Nanobody substitutions against a translation initiation inhibitor

The target is a translation initiation inhibitor from Alphaproteobacteria: MTRTVITPPEFAGWLNQAKVPLSLVVKHGNTVYVSGIPPVIPNSNELRTDSIAGQVTQVLDNIALCLEAAGSDLSKVLKCTIFAVNAAHFAAINEVYRTYFPTDPPARTFCTVASWPAPFDVEIECIAAC

The starting nanobody, numbered sequentially along its chain, is: QVQLQESGGGLVQAGGSLRLSCAASGSISDTYLWTWYRQAPGKQREWVATMTSSGVTYYASSVEGRFTLSRDNAKNTVYLQMNSLKPEDTAVYYCNLLHNYKKYWGQGTQVTVSS

Predicted starting complex, target first:
Amino acid sequence: MTRTVITPPEFAGWLNQAKVPLSLVVKHGNTVYVSGIPPVIPNSNELRTDSIAGQVTQVLDNIALCLEAAGSDLSKVLKCTIFAVNAAHFAAINEVYRTYFPTDPPARTFCTVASWPAPFDVEIECIAAC
Amino acid sequence: QVQLQESGGGLVQAGGSLRLSCAASGSISDTYLWTWYRQAPGKQREWVATMTSSGVTYYASSVEGRFTLSRDNAKNTVYLQMNSLKPEDTAVYYCNLLHNYKKYWGQGTQVTVSS
């Protein structure tokens, strides 16, 4: 079974500018892998960096767009990994995050990191069925 | 299934106040997220403020201290109180509701702040 690389059109310009060696969405069989995605504003090169709640909202909306491009959706997410620059964000991240997974939330890791090469505070990757 | 109706926009002088309302029709579960966005001419839509279903509020730094979210759960309505308005606040304001894996958008209400 051959894996398929999917570039959602809303992020194509941003990915081309970033020149990072990654595929945003990879599909193989019945499984979708979404790369860790920052709070990039769709159809732009801009990042939402203001409030952690705004950033988490944007990241999860971006994940939803990526899943849709692969024939999946948030209700089919199996695993999320949340990366944040500060554990103090944990409660605020959860307040927003729980709304995106209203029933039977996916398996999850929460982890802190020191920094990224750009000024955002949260990034999320996921694995989903399709 | 859920429809959102914004109201309360208008023309106001700098330093003035407006209160925006967003009313939802239809059934809303106990797990939802209210968000206000705004879009100035020629600019990207930007996040303004969010209220979680537990009532916790978050604000963009450009509006914190000036804008306040509140809600009336009996009316399925969220309010954005905008005080100390600046010309930079001029935009179309959009209400957004996340409910049951879906985002719903209102049609927008114009806010114009003259100097």

All structures and binding effects described here are computed predictions, not measurements.

Problem: Should K103N, in CDR3, make the binder worse than the starting design?

Solution: Yes, predicted binding is far worse, and the starting design stays. Lys103 forms a salt bridge with the target's helical Asp61. The variant has no reliable pose, perhaps because the shorter, neutral asparagine cannot replace that pairing.

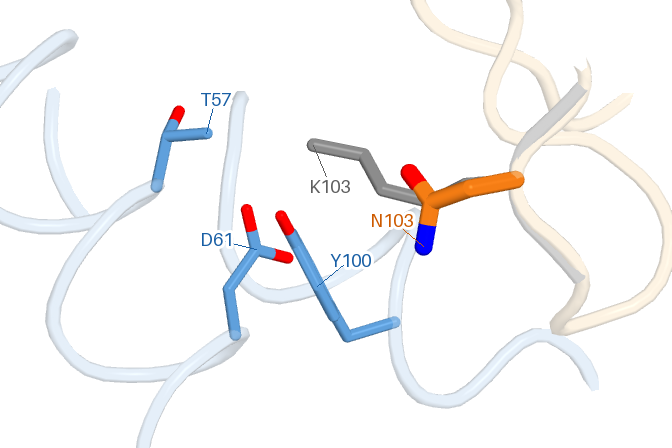
K103N on the earlier pose near target Asp61 and Tyr100, with the old side chain gray, the new one orange and target residues blue. In every panel, a dashed line is a polar contact in that particular model; the text follows the consensus of the predictions, so the two can differ.

Problem: Say whether H99Q, in CDR3, raises binding.

Solution: It does in the prediction, and is carried forward. Neither histidine nor glutamine touches the target steadily, but the binder's Leu33 gains packing on target Val96, so the benefit may be indirect.

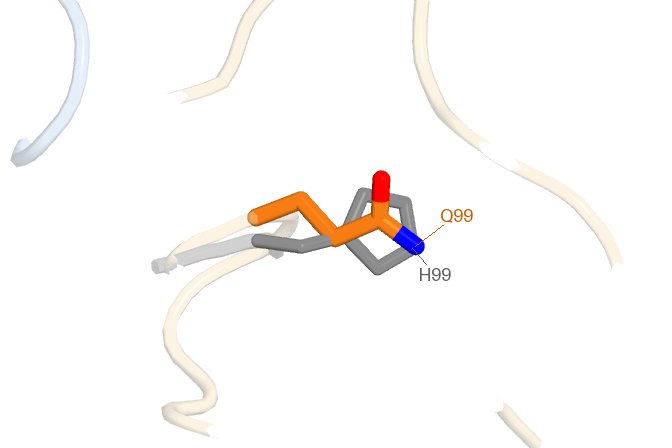
H99Q, with no target residue close enough to draw.

Problem: Does pairing T31K with L33M, both in CDR1, gain or lose affinity?

Solution: It gains greatly in predicted affinity and becomes the best design so far. Thr31 rests on target Thr99, whereas Lys31 packs on Pro102 and hydrogen-bonds to its backbone. Met33 keeps leucine's contacts with target Val96, Thr99 and Tyr100. The binder's Thr52 and Val56 add packing on Thr99 and Glu95 respectively, and Lys103 adds a hydrogen bond to Tyr100. Neither substitution can be credited alone.

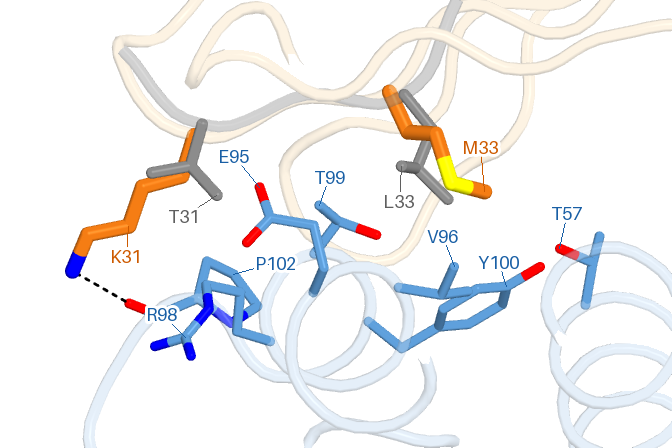
T31K and L33M near target Val96, Thr99, Tyr100 and Pro102.

Problem: Does S54D with Y59F, both in CDR2, give the target a stronger partner?

Solution: No, a far weaker one is predicted, with no dependable pose. Ser54 hydrogen-bonds to target Glu95, while Tyr59 only grazes Ser51. Aspartate may repel the glutamate, though the substitutions are not separated.

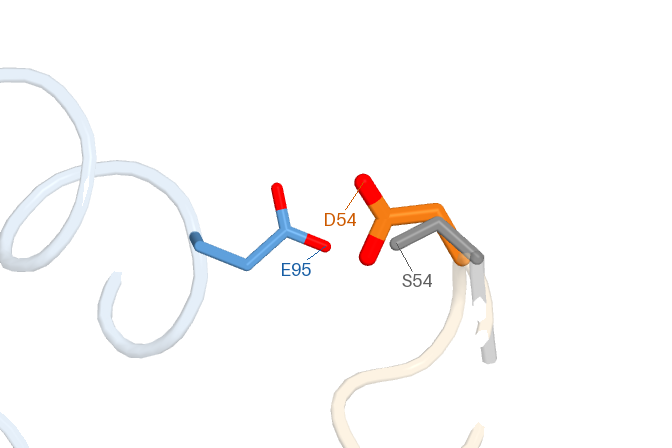
S54D on the earlier pose beside target Glu95.

Problem: Should L98F, in CDR3, bind worse than the best design so far?

Solution: Yes, it is expected to bind far worse. Leu98 nestles against the target's helical Thr99 and Tyr100. The variant finds no convincing placement, suggesting too little room for a rigid ring.

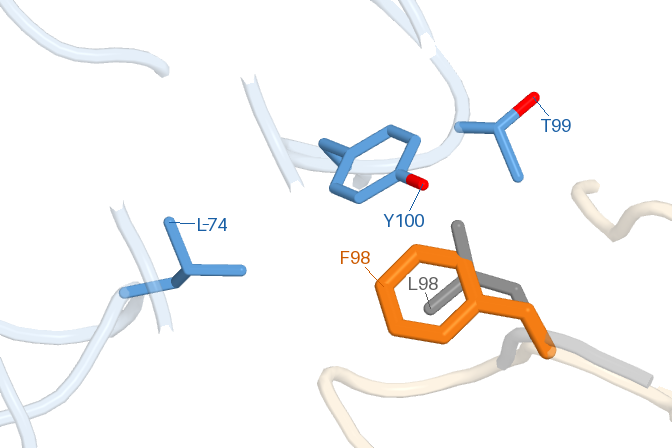
L98F near target Leu74, Thr99 and Tyr100.

Problem: Say whether S54K with V56K, in CDR2, raises binding.

Solution: It doesn't; predicted binding falls sharply. Lys56 still packs on target Glu95 as valine does, but Lys54 gives up serine's hydrogen bond and sits near target Arg98, a likely source of repulsion. The binder also loses Thr52's packing on Thr99 and Lys103's hydrogen bond to Tyr100.

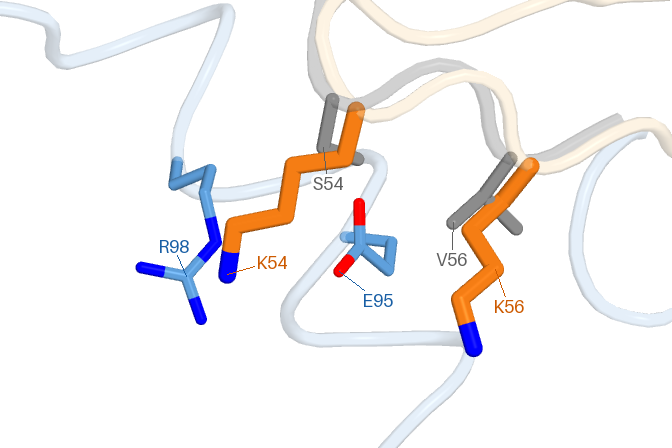
S54K and V56K beside target Glu95 and Arg98.

Problem: Does N100D, in CDR3, gain or lose affinity?

Solution: Neither; predicted affinity is about the same, and the substitution is not kept. Both side chains only brush target Pro102, which may explain why the charge matters little. The binder's Thr52 loses its packing on Thr99 without evident cost.

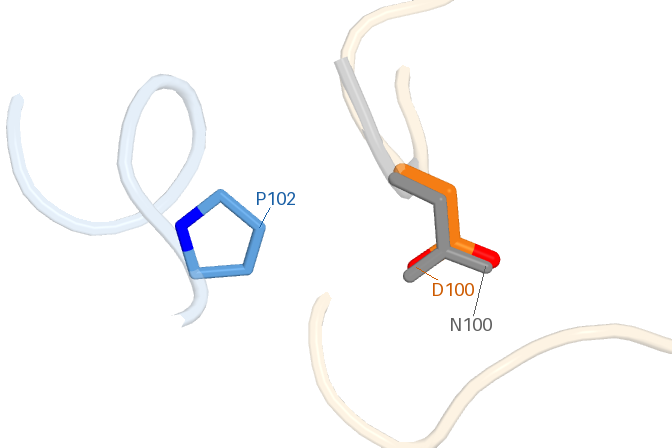
N100D beside target Pro102.

Problem: Does Y101G with K103H, in CDR3, make a stronger partner?

Solution: No, a much weaker one in the model. Tyr101 packs on target Leu74, Ser75, Phe101 and Pro102 and hydrogen-bonds to Thr103; glycine offers only a backbone hydrogen bond to Thr99. His103 hydrogen-bonds to target Asp61 but lacks lysine's salt bridge and Tyr100 contacts. The pose shifts, and new contacts, including binder Lys31 on Arg98, apparently fail to compensate.

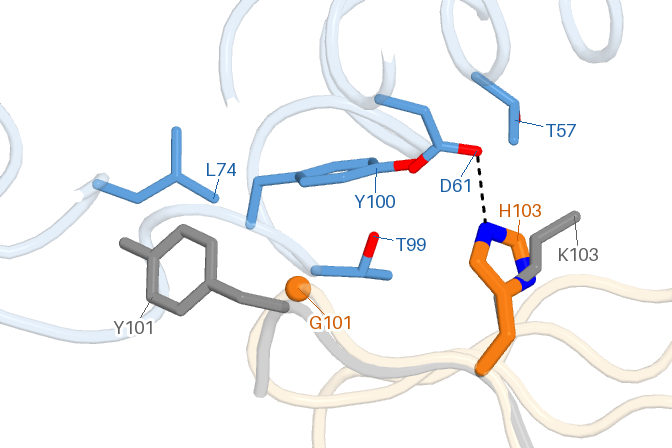
Y101G and K103H near target Asp61, Leu74, Thr99 and Tyr100, with the old binder laid onto the new pose.

Problem: Should T57I in CDR2 with K103L in CDR3 bind worse?

Solution: Yes, predicted binding is worse. Binder position 57 has no steady contact with either side chain. Leu103 scarcely reaches target Asp61 and loses lysine's salt bridge and its hydrogen bond to Tyr100, making it the likelier cause.

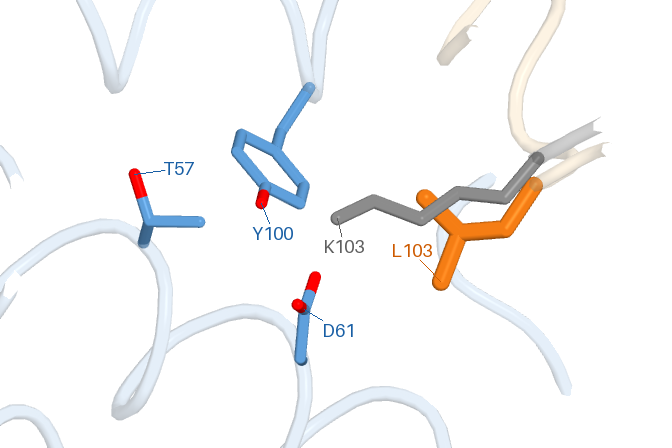
K103L near target Thr57, Asp61 and Tyr100.

Problem: Say whether K103R, in CDR3, raises binding.

Solution: It doesn't; predicted binding drops steeply, and no trustworthy pose emerges. Arginine keeps the positive charge, so lysine's fit against target Asp61 and Tyr100 probably depends on its size and compact tip too.

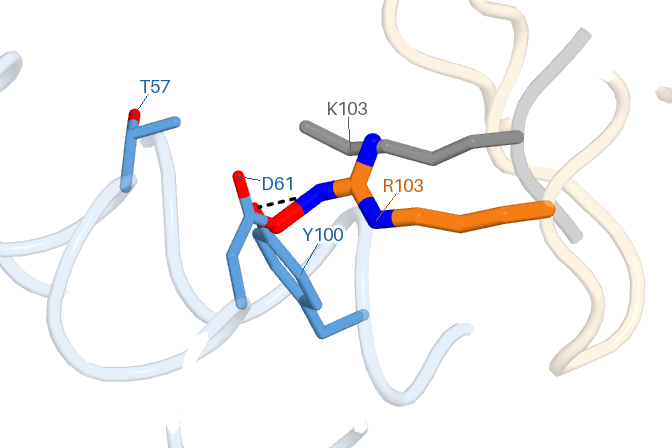
K103R near target Thr57, Asp61 and Tyr100.

Problem: Does M33F, in CDR1, gain or lose affinity?

Solution: It loses a great deal of predicted affinity, and its pose is uncertain. Methionine, like leucine earlier, lies against target Val96, Thr99 and Tyr100. That helical surface seems to suit an aliphatic chain better than a bulky ring.

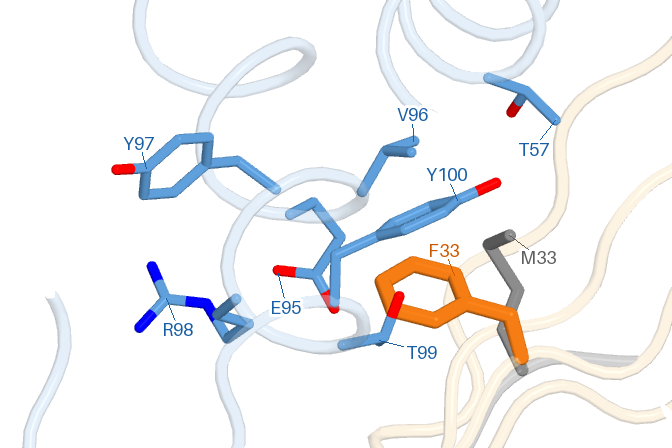
M33F on the earlier pose near target Val96, Thr99 and Tyr100.

Problem: Does Y58H in CDR2 with L98F in CDR3 make a stronger partner?

Solution: No, a far weaker one is expected. Tyr58 spans target Ala53, Ala92 and Glu95, while histidine reaches only Ala53. Phe98 retains leucine's partners, Thr99 and Tyr100, but the binder's Arg45 and Tyr101 lose backbone hydrogen bonds to the target. Since L98F alone is already costly, histidine's share is unclear.

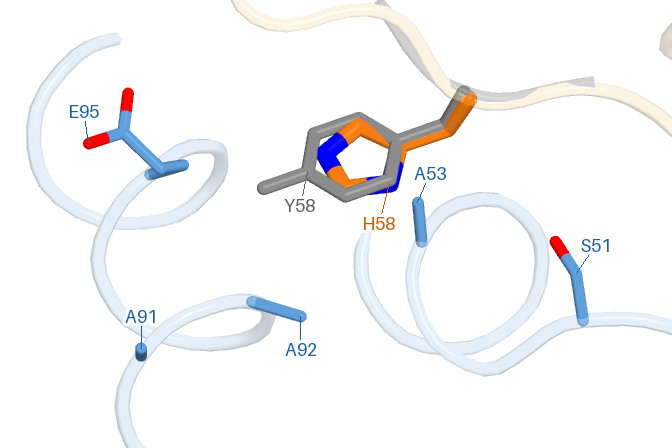
Y58H near target Ala53, Ala92 and Glu95.

Problem: Should Y101P, in CDR3, bind worse than the best design so far?

Solution: Yes, far worse by prediction, with no settled pose. Like glycine, proline lacks the aromatic ring and hydroxyl that tyrosine presents to target Leu74, Ser75 and the Phe101 to Thr103 loop. It may also distort CDR3.

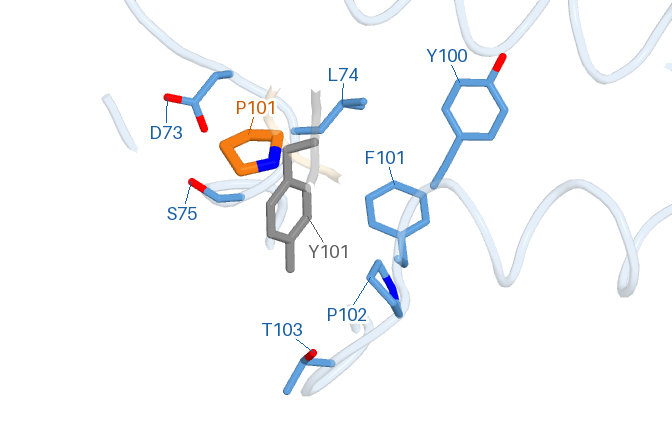
Y101P near target Leu74, Ser75, Phe101, Pro102 and Thr103.

Problem: Say whether S54K in CDR2 with K103H in CDR3 raises binding.

Solution: It doesn't; computed binding is far lower, and no pose is credible. The pair replaces both the serine that hydrogen-bonds to target Glu95 and the lysine that pairs with Asp61. Either change could be responsible.

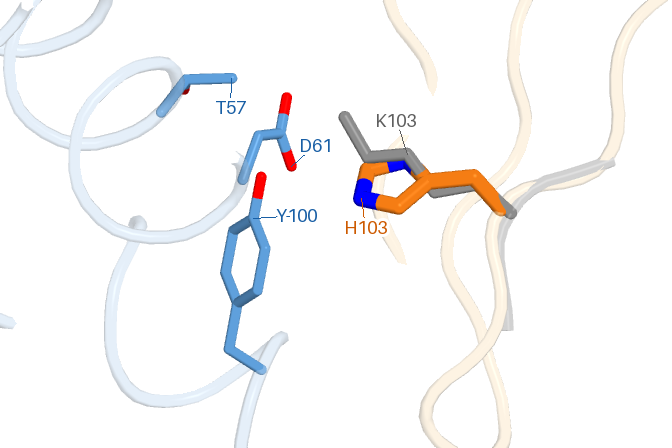
K103H on the earlier pose near target Asp61 and Tyr100.

Problem: Does Y59L, in CDR2, gain or lose affinity?

Solution: Neither; modelled affinity is essentially conserved, and the substitution is not adopted. Leucine, like tyrosine, only skims target Ser51. This tolerance points toward S54D as the trouble in round 4, without proving it.

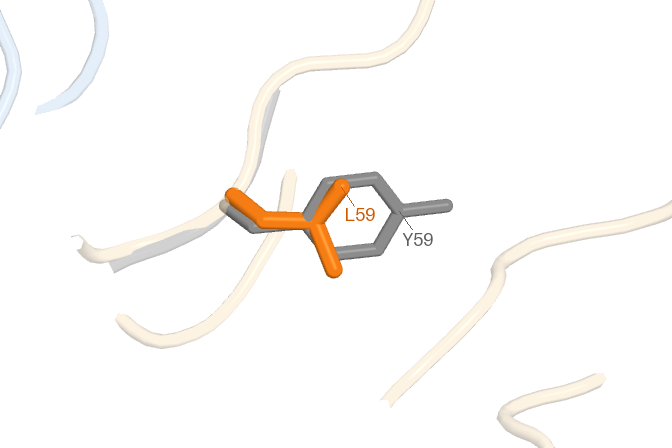
Y59L, with no target residue close enough to draw.

Problem: Does S54G, in CDR2, make a stronger partner?

Solution: No, a much weaker one is predicted. Glycine loses serine's hydrogen bond to target Glu95. The binder's Thr52 also leaves Thr99, and its Ser61 loses hydrogen bonding to Asp50. With no charge or bulk added, this round suggests that the serine hydroxyl itself matters.

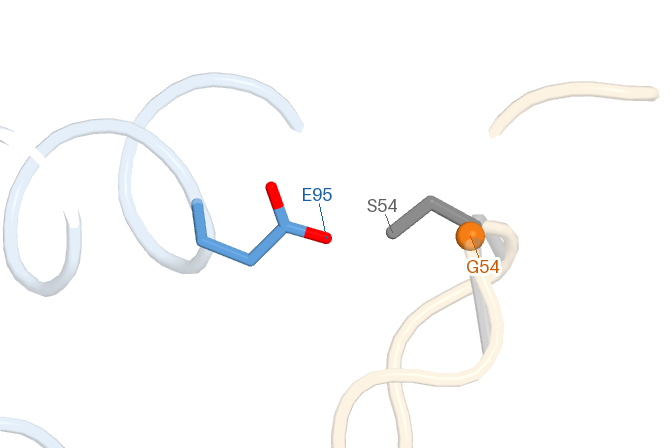
S54G beside target Glu95.

Problem: Should Y32S in CDR1 with Y58I in CDR2 bind worse?

Solution: Yes, predicted binding is far worse, and the variant cannot be placed reliably. Tyr32 has only a glancing contact with target Thr99, while Tyr58 covers Ala53, Ala92 and Glu95. Losing that broad contact is a plausible cause, but neither substitution is isolated.

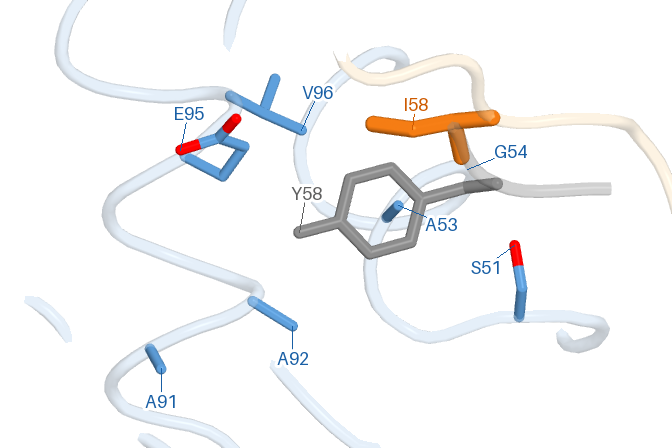
Y58I near target Ala53, Ala92 and Glu95.

The best design overall comes from round 3, carries H99Q, T31K and L33M, and is predicted to bind far better than the start, with a confidently modelled interface: QVQLQESGGGLVQAGGSLRLSCAASGSISDKYMWTWYRQAPGKQREWVATMTSSGVTYYASSVEGRFTLSRDNAKNTVYLQMNSLKPEDTAVYYCNLLQNYKKYWGQGTQVTVSS

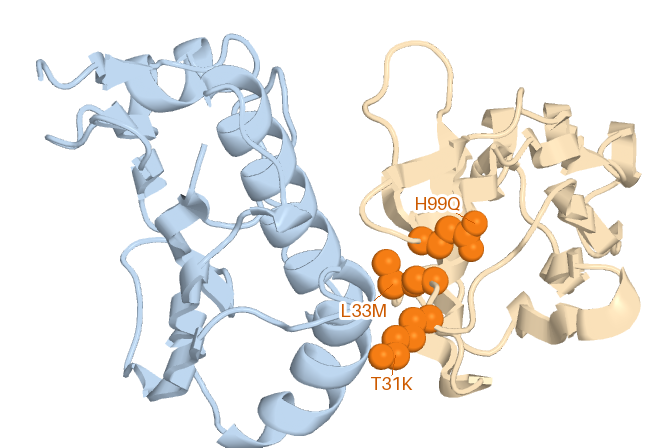
The final complex, with the target pale blue, the binder pale orange and side chains that differ from the start as orange spheres.

The predictions favor a binder with aliphatic side chains, Met33 and Leu98, against the target helix bearing Val96, Thr99 and Tyr100. They favor Lys103 for target Asp61 and Tyr100, the small hydroxyl residues Thr52 and Ser54 for Glu95, and Tyr101 for the patch around Leu74 and Pro102. Tyr58 across Ala53 and Ala92 looks worth keeping, although it is only changed in pairs. Lys31, which reaches the Pro102 backbone, is favored together with Met33, and Gln99 seems to help indirectly. In the framework, Trp47 packs around target Arg48, Ser51 and Gly54, and Ser61 hydrogen-bonds to Asp50, though neither is varied.

The predictions argue against phenylalanine at binder positions 33 and 98, charge or glycine at 54, glycine or proline at 101, and every replacement tried for Lys103, even arginine. Binder positions 59 and 100 tolerate leucine and aspartate respectively, without a predicted gain.